# Mutating a nanobody against ATPase P from Spirochaetales

Target, ATPase P: MVVSYSEGRIRLRFRELRNPLAAAAAEARIRAVQGVTKVAVKVLTGSILIEFDPEVLPLKKLIELGKKELGVLGLSIDIPGLPQD

Starting nanobody binder, numbered sequentially rather than by an antibody scheme: QVQLQESGGGLVQAGGSLRLSCAASGRTFNIYEMGWFRQAPGKEREFVAAVLLRIGDTYYADSVKGRFTISRDNAKNTVFLQMNSLKPEDTAVYYCAGGEIVRTGGINTYTTYWGKGTQVTVSS

Here is the predicted structure of the unmutated complex.
Amino acid sequence: MVVSYSEGRIRLRFRELRNPLAAAAAEARIRAVQGVTKVAVKVLTGSILIEFDPEVLPLKKLIELGKKELGVLGLSIDIPGLPQD
Amino acid sequence: QVQLQESGGGLVQAGGSLRLSCAASGRTFNIYEMGWFRQAPGKEREFVAAVLLRIGDTYYADSVKGRFTISRDNAKNTVFLQMNSLKPEDTAVYYCAGGEIVRTGGINTYTTYWGKGTQVTVSS
């Protein structure tokens, strides 16, 4: 679920991120994506904040790479409200 | 239905090393990740290190990068934390954690299992 979006900044919420190991792995993998400048996960709510440079990493590319990286963890990420479906 | 047993904690002087072990037993088939968290007195439990069991990728908290190494037994279900260049700030109870994912009816269920913890004390 998209909680908020503005250029270069998106906050999402997934119930899967309320698991500490999944949260730590997700944070580390997304932080390694080129163009991502900040990642913060709040385990209590399952929210992930991603800040990124849209000149390096357009939102569509972030979503594509994010799905790939989190898929490695077995996380099926479906992001309603974004233009990728 | 998953049990985690830590060992290897103890008292060590600053600059020293310790190796922690964690063995998983029980219904471990669906464990996808194992790792370590720690909790110092008066602080929240914090992430230290983890490894994905299928592909071997590892992750570390910034505070331990370059000093700690997570590894696993090739026979699976056992992970180790090699802690070098220990500092008094590393003093904490270290908890093993195991992540389980079970797919039922098209839904993934994620569960985290915790060990009882092992004390690491680093004296100056």

All structures and outcomes here come from a predictive model, and real binding may differ.

## Y32->H/Y110->F

Y32->H/Y110->F is favored by the calculation and becomes the incumbent. In the binder's CDR3, Y110 lies against target E16, N19 and L75 and hydrogen-bonds to the G74 backbone. Phenylalanine gives up that bond but adds packing against target A22 and G74, suggesting that ring fit matters more than the hydroxyl. In CDR1, Y32 only grazes the target and H32 makes no lasting contact. The pair does not reveal each mutation's share.

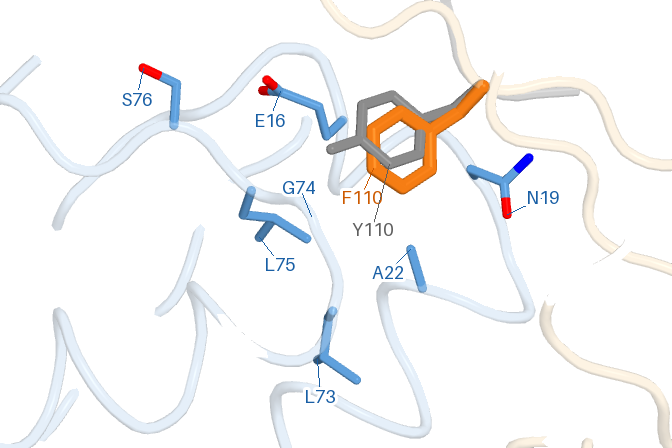
Y110->F, with the old side chain gray, the new one orange and target residues, including E16, N19, A22, G74 and L75, blue. Throughout, dashed lines are the polar contacts of just the one model drawn; the discussion ignores those that don't recur across predictions.

## F110->I

With F110->I, predicted affinity falls. Isoleucine still reaches target N19 and L75 but loses E16, A22 and G74. Hydrophobicity alone seems insufficient: a short, branched side chain cannot cover the same surface as a flat ring.

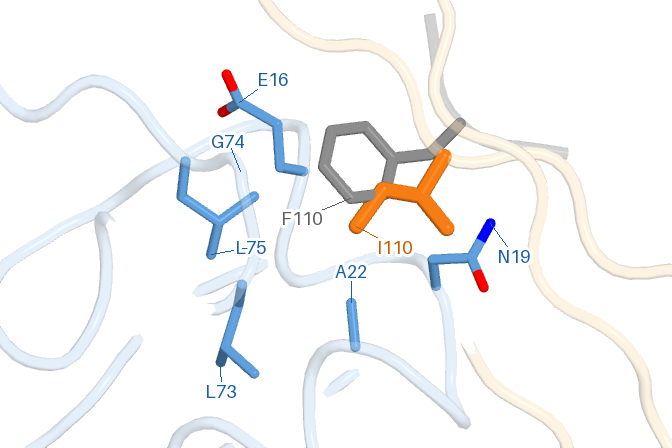
F110->I beside target E16, N19, A22, G74 and L75.

## E33->Y

E33->Y is predicted to bind much more weakly. The binder's E33, in CDR1, rests against target L21. Tyrosine keeps that contact and adds packing and a backbone hydrogen bond with target L73, while binder F110 loses touch with target G74. The bulky ring may shift the neighboring CDR3, but the contacts do not explain so large a drop.

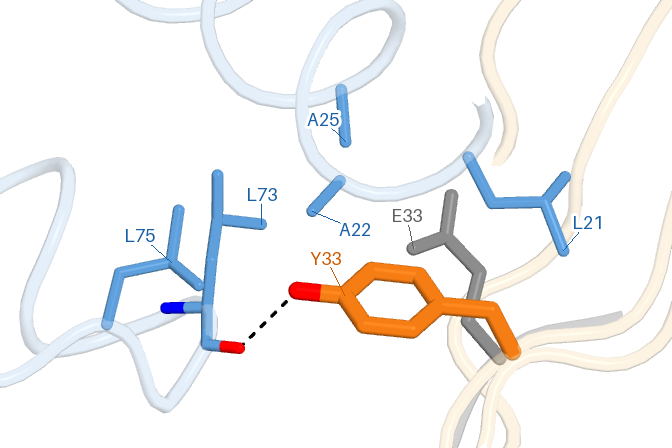
E33->Y near target L21, A22 and L73.

## D57->N/N108->G

D57->N/N108->G is expected to reduce affinity sharply. In the binder's CDR2, D57 forms a salt bridge with target R29, which neutral asparagine only brushes. In CDR3, N108 hydrogen-bonds to the target's G74 backbone, whereas glycine has no side chain and merely skims target R15 and E16. Either lost polar link could be responsible.

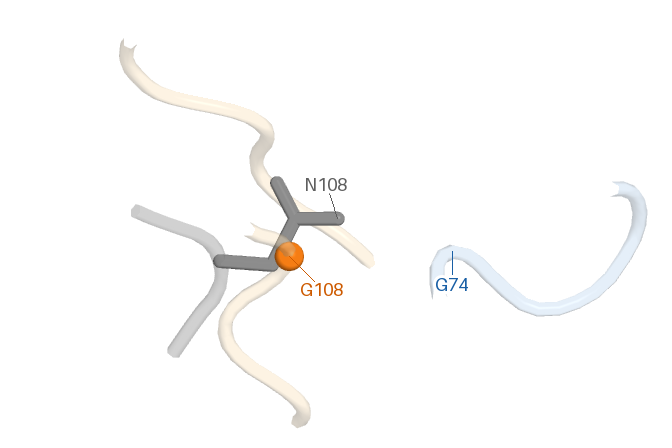
N108->G beside target G74.

## Y59->H/G99->A

Under Y59->H/G99->A, the modelled interface deteriorates. The binder's Y59, in CDR2, lies across target A25, A28 and R29 and hydrogen-bonds to R29. The shorter histidine retains the packing without the bond. In CDR3, alanine firms up the faint contact of G99 with target L21, but binder F110 loses target G74. The missing hydrogen bond is one plausible cost.

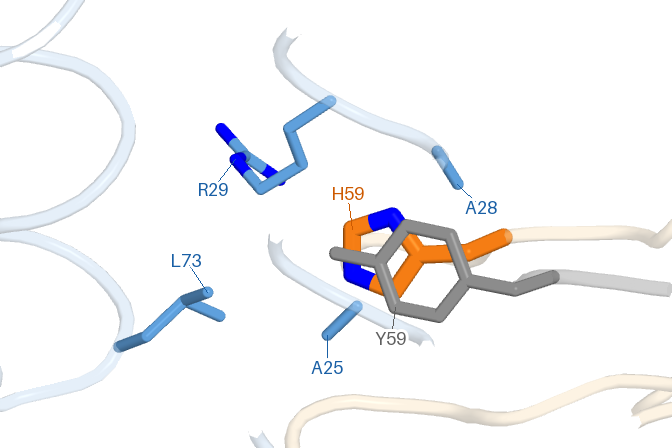
Y59->H against target A25, A28 and R29.

## G35->P

G35->P is strongly disfavored by the calculation. The binder's G35, at the end of CDR1, just reaches target L21; with proline, the model cannot place the nanobody reliably. Proline adds bulk and restricts the backbone, so it may crowd L21 or distort the binder's strand.

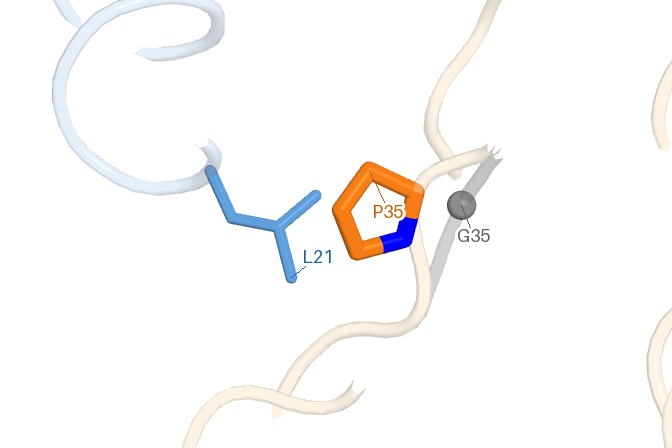
G35->P laid onto the earlier design's pose, beside target L21.

## F110->Y/T112->L

F110->Y/T112->L lowers predicted affinity. Restoring tyrosine recovers the hydrogen bond to the target's G74 backbone but sacrifices packing on N19, A22 and G74. Further along CDR3, T112 lightly touches target N19 and P20, and leucine presses against both and L21. Binder I101 gains contact with target G74, while binder A97 loses L21. The new contacts apparently fail to repay those displaced.

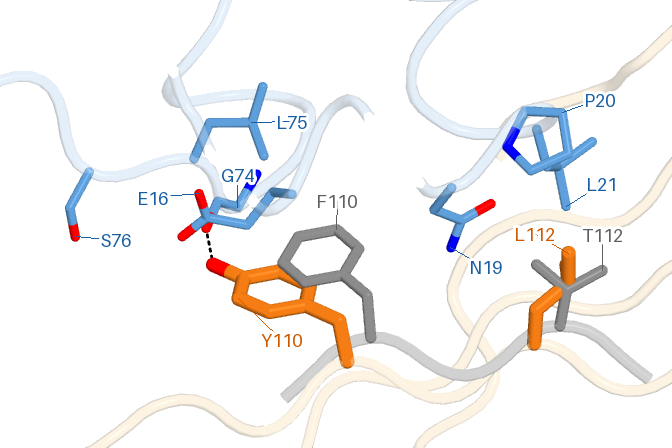
F110->Y/T112->L among target E16, N19, P20, L21, G74 and L75.

## G99->S

G99->S leaves predicted affinity essentially unchanged, and the incumbent stays. Unlike glycine, serine sits firmly against target L21 and hydrogen-bonds to N19. There is evidently room for a side chain, though the new bond may only offset the cost of shedding water from its polar partners.

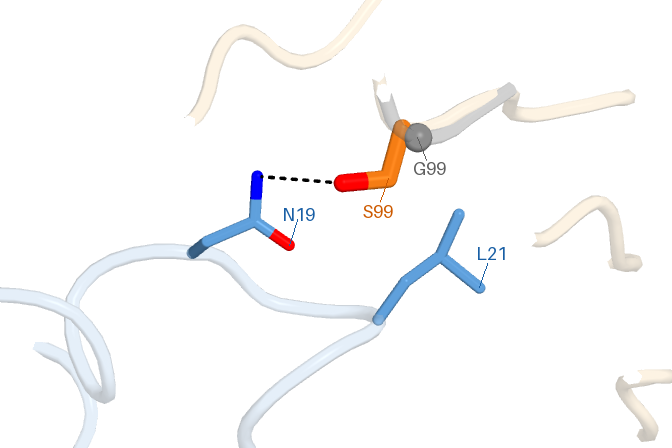
G99->S beside target N19 and L21.

## G99->K/I101->L

G99->K/I101->L is predicted to bind more tightly and replaces the incumbent. Where glycine hardly meets the target, lysine lies along N19, L21 and A22 and hydrogen-bonds to the L73 backbone. Its long hydrocarbon stem suits packing, and its amine suits a carbonyl at the end of a helix. Also in CDR3, I101 skims target L73 and G74, while leucine settles against G74. This mutant alone cannot separate the two effects.

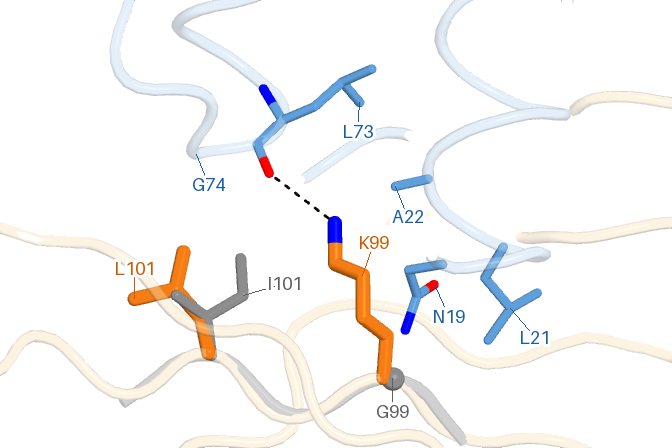
G99->K/I101->L with target N19, L21, A22, L73 and G74.

## D57->T/A97->G

For D57->T/A97->G, predicted affinity falls steeply, and no reliable complex emerges. Threonine lacks the charge that pairs binder D57 with target R29. Glycine removes the methyl group that binder A97, at the base of CDR3, sets against target L21. Either loss could unseat the nanobody.

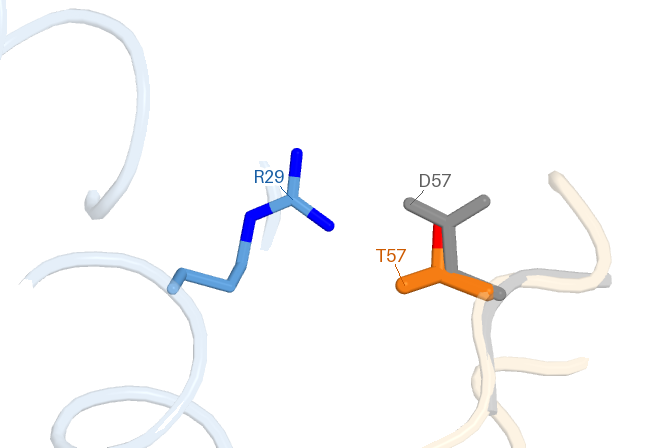
D57->T laid onto the earlier design's pose, beside target R29.

## G35->Y/I55->V

G35->Y/I55->V makes the modelled interface deteriorate severely, leaving the binding geometry uncertain. Tyrosine puts a large ring where glycine leaves space for target L21. Valine shortens binder I55, a CDR2 residue only marginally in contact with target R29 and V72. Given the proline result, crowding at binder position 35 is the likelier cause.

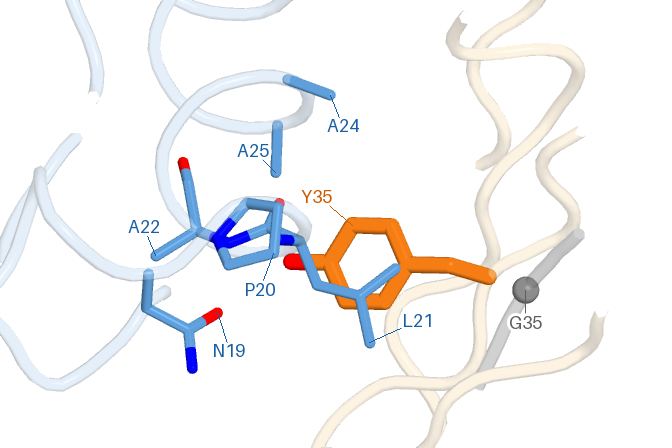
G35->Y laid onto the earlier design's pose, near target P20, L21 and A24.

## G35->D

G35->D is expected to reduce affinity greatly, and again the model finds no dependable placement. Aspartate brings both bulk and charge next to the target's nonpolar L21. Together with the proline result, this suggests that the absence of a side chain is what makes glycine useful here.

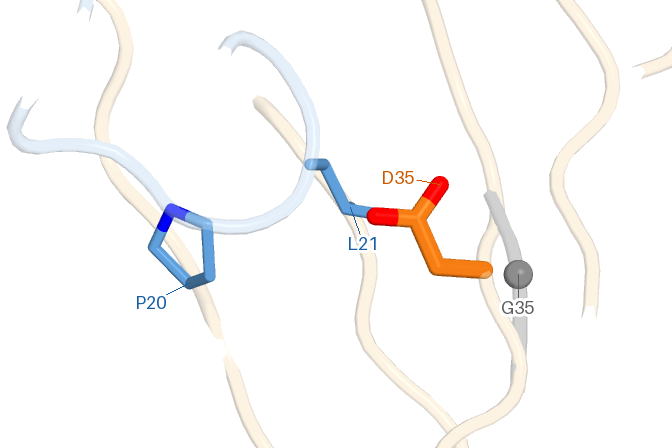
G35->D laid onto the earlier design's pose, near target P20 and L21.

## Y59->W/K99->V

Y59->W/K99->V is heavily disfavored, with no trustworthy bound arrangement. Tryptophan replaces the binder's tyrosine over target A25, A28 and R29 with a wider ring lacking the hydroxyl. Valine cannot supply lysine's hydrogen bond to the target's L73 backbone. Both changes could contribute.

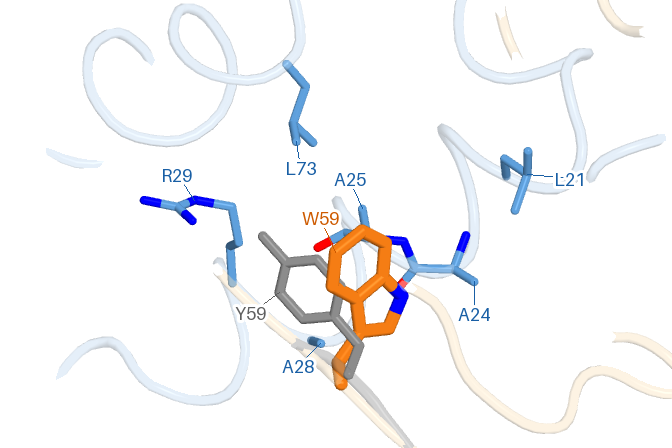
Y59->W laid onto the earlier design's pose, near target A25, A28 and R29.

## G35->L/Y59->E

G35->L/Y59->E is predicted to bind far more weakly, and its position on the target is unresolved. Leucine is chemically suited to target L21 but probably needs more room than binder position 35 offers. Glutamate also removes the ring covering target A25, A28 and R29, so the blame cannot be assigned.

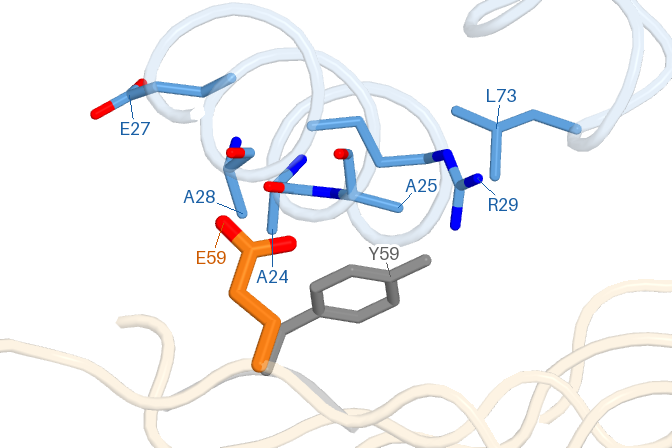
Y59->E laid onto the earlier design's pose, near target A25, E27, A28 and R29.

## Y59->S/K99->V

Y59->S/K99->V brings a large fall in predicted affinity. Serine still touches target A25 and hydrogen-bonds to R29, but no longer packs against A28 or R29. Valine keeps target N19 and L21 while losing A22 and the bond to L73. Binder A97 also loses target L21, and binder F110 loses A22 and G74. Shortening both side chains appears to loosen the wider interface.

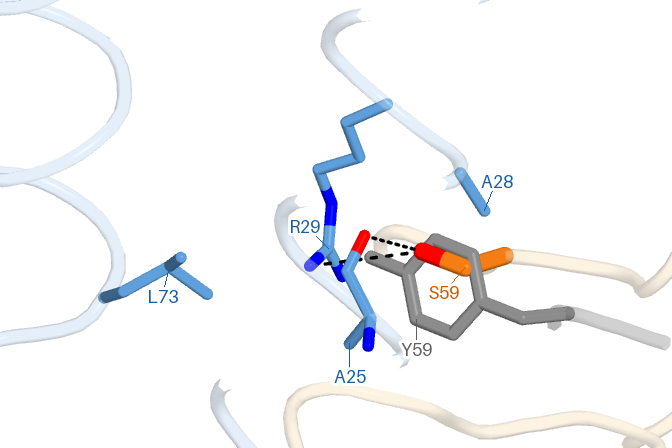
Y59->S beside target A25, A28 and R29.

## F110->W

With F110->W, the modelled interface deteriorates markedly. Tryptophan keeps target E16 and N19 but loses A22, G74 and L75. The hydrogen bonds from binder K99 and N108 to the backbone of target L73 and G74 disappear too. Isoleucine seems too small for this site, and tryptophan so large that it displaces its neighbors.

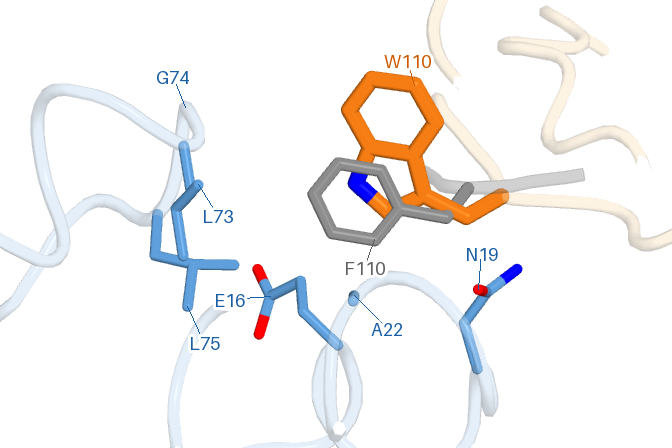
F110->W among target E16, N19, A22, L73, G74 and L75.

## Y59->E

Y59->E alone is strongly disfavored by the calculation and yields no well-defined complex. Glutamate could in principle pair with target R29, but it offers no flat surface for A25 and A28, and it puts a negative charge near target E27. A possible salt bridge seems a poor substitute for tyrosine's combined packing and hydrogen bonding.

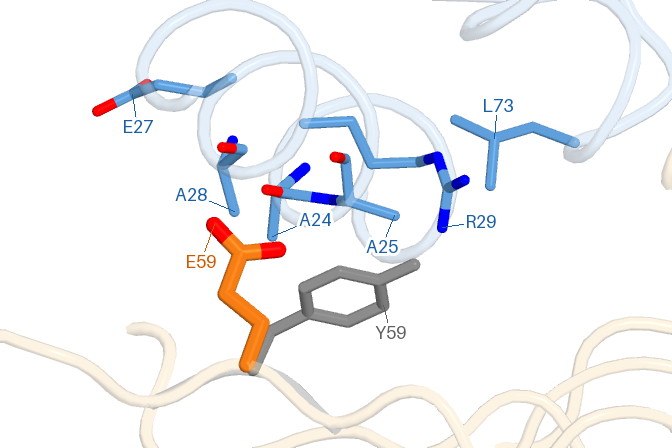
Y59->E laid onto the earlier design's pose, near target A25, E27, A28 and R29.

## L101->I

L101->I is expected to enhance affinity and becomes the incumbent. It restores the original isoleucine, trading leucine's packing on target G74 for a light touch on L73 and G74. The contacts do not explain the gain. This mutant differs from the Y32->H/Y110->F design only by G99->K, so lysine can now be credited with the predicted improvement over that design.

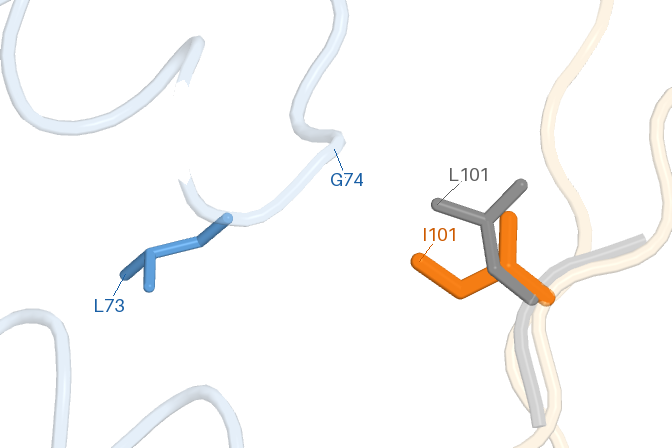
L101->I beside target L73 and G74.

## The final design

The best design overall carries Y32->H, G99->K and Y110->F. It is predicted to bind much more tightly than the starting nanobody, with a confidently modelled interface.

Final sequence: QVQLQESGGGLVQAGGSLRLSCAASGRTFNIHEMGWFRQAPGKEREFVAAVLLRIGDTYYADSVKGRFTISRDNAKNTVFLQMNSLKPEDTAVYYCAGKEIVRTGGINTFTTYWGKGTQVTVSS

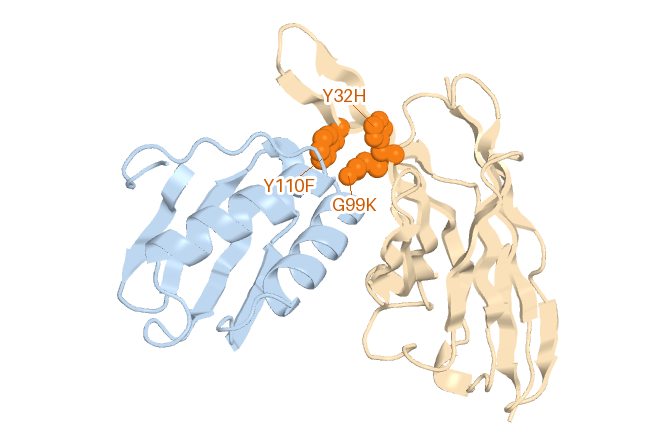
The final complex, with the target pale blue, the binder pale orange and side chains that differ from the start as orange spheres.

## What the predictions favor against this target

Target P20 and L21 call for close packing without crowding. The binder surrounds them with E33, A97 and framework F37 and W114, and the predictions favor keeping glycine at position 35. Binder F47 and L52 add nonpolar contacts with target A24 and L73, although none of F37, F47, L52 or W114 is varied here.

Around target A25, A28 and R29, the calculation prefers tyrosine at binder position 59, providing both ring and hydroxyl. Binder D57 supplies a complementary charge, though its contribution is never isolated.

Between target N19 and the L73 to L75 stretch, the predictions favor phenylalanine at binder position 110 and lysine, long and polar-tipped, at 99, with isoleucine preferred to leucine at 101. Binder N108 hydrogen-bonds to target R15 and G74, and binder T112 to target N19, so both appear worth keeping polar.

The predictions argue against adding a side chain at binder position 35, placing tyrosine at 33, removing the tyrosine at 59, or using isoleucine or tryptophan at 110. An added contact is not reliably favored, particularly when neighboring contacts are lost with it.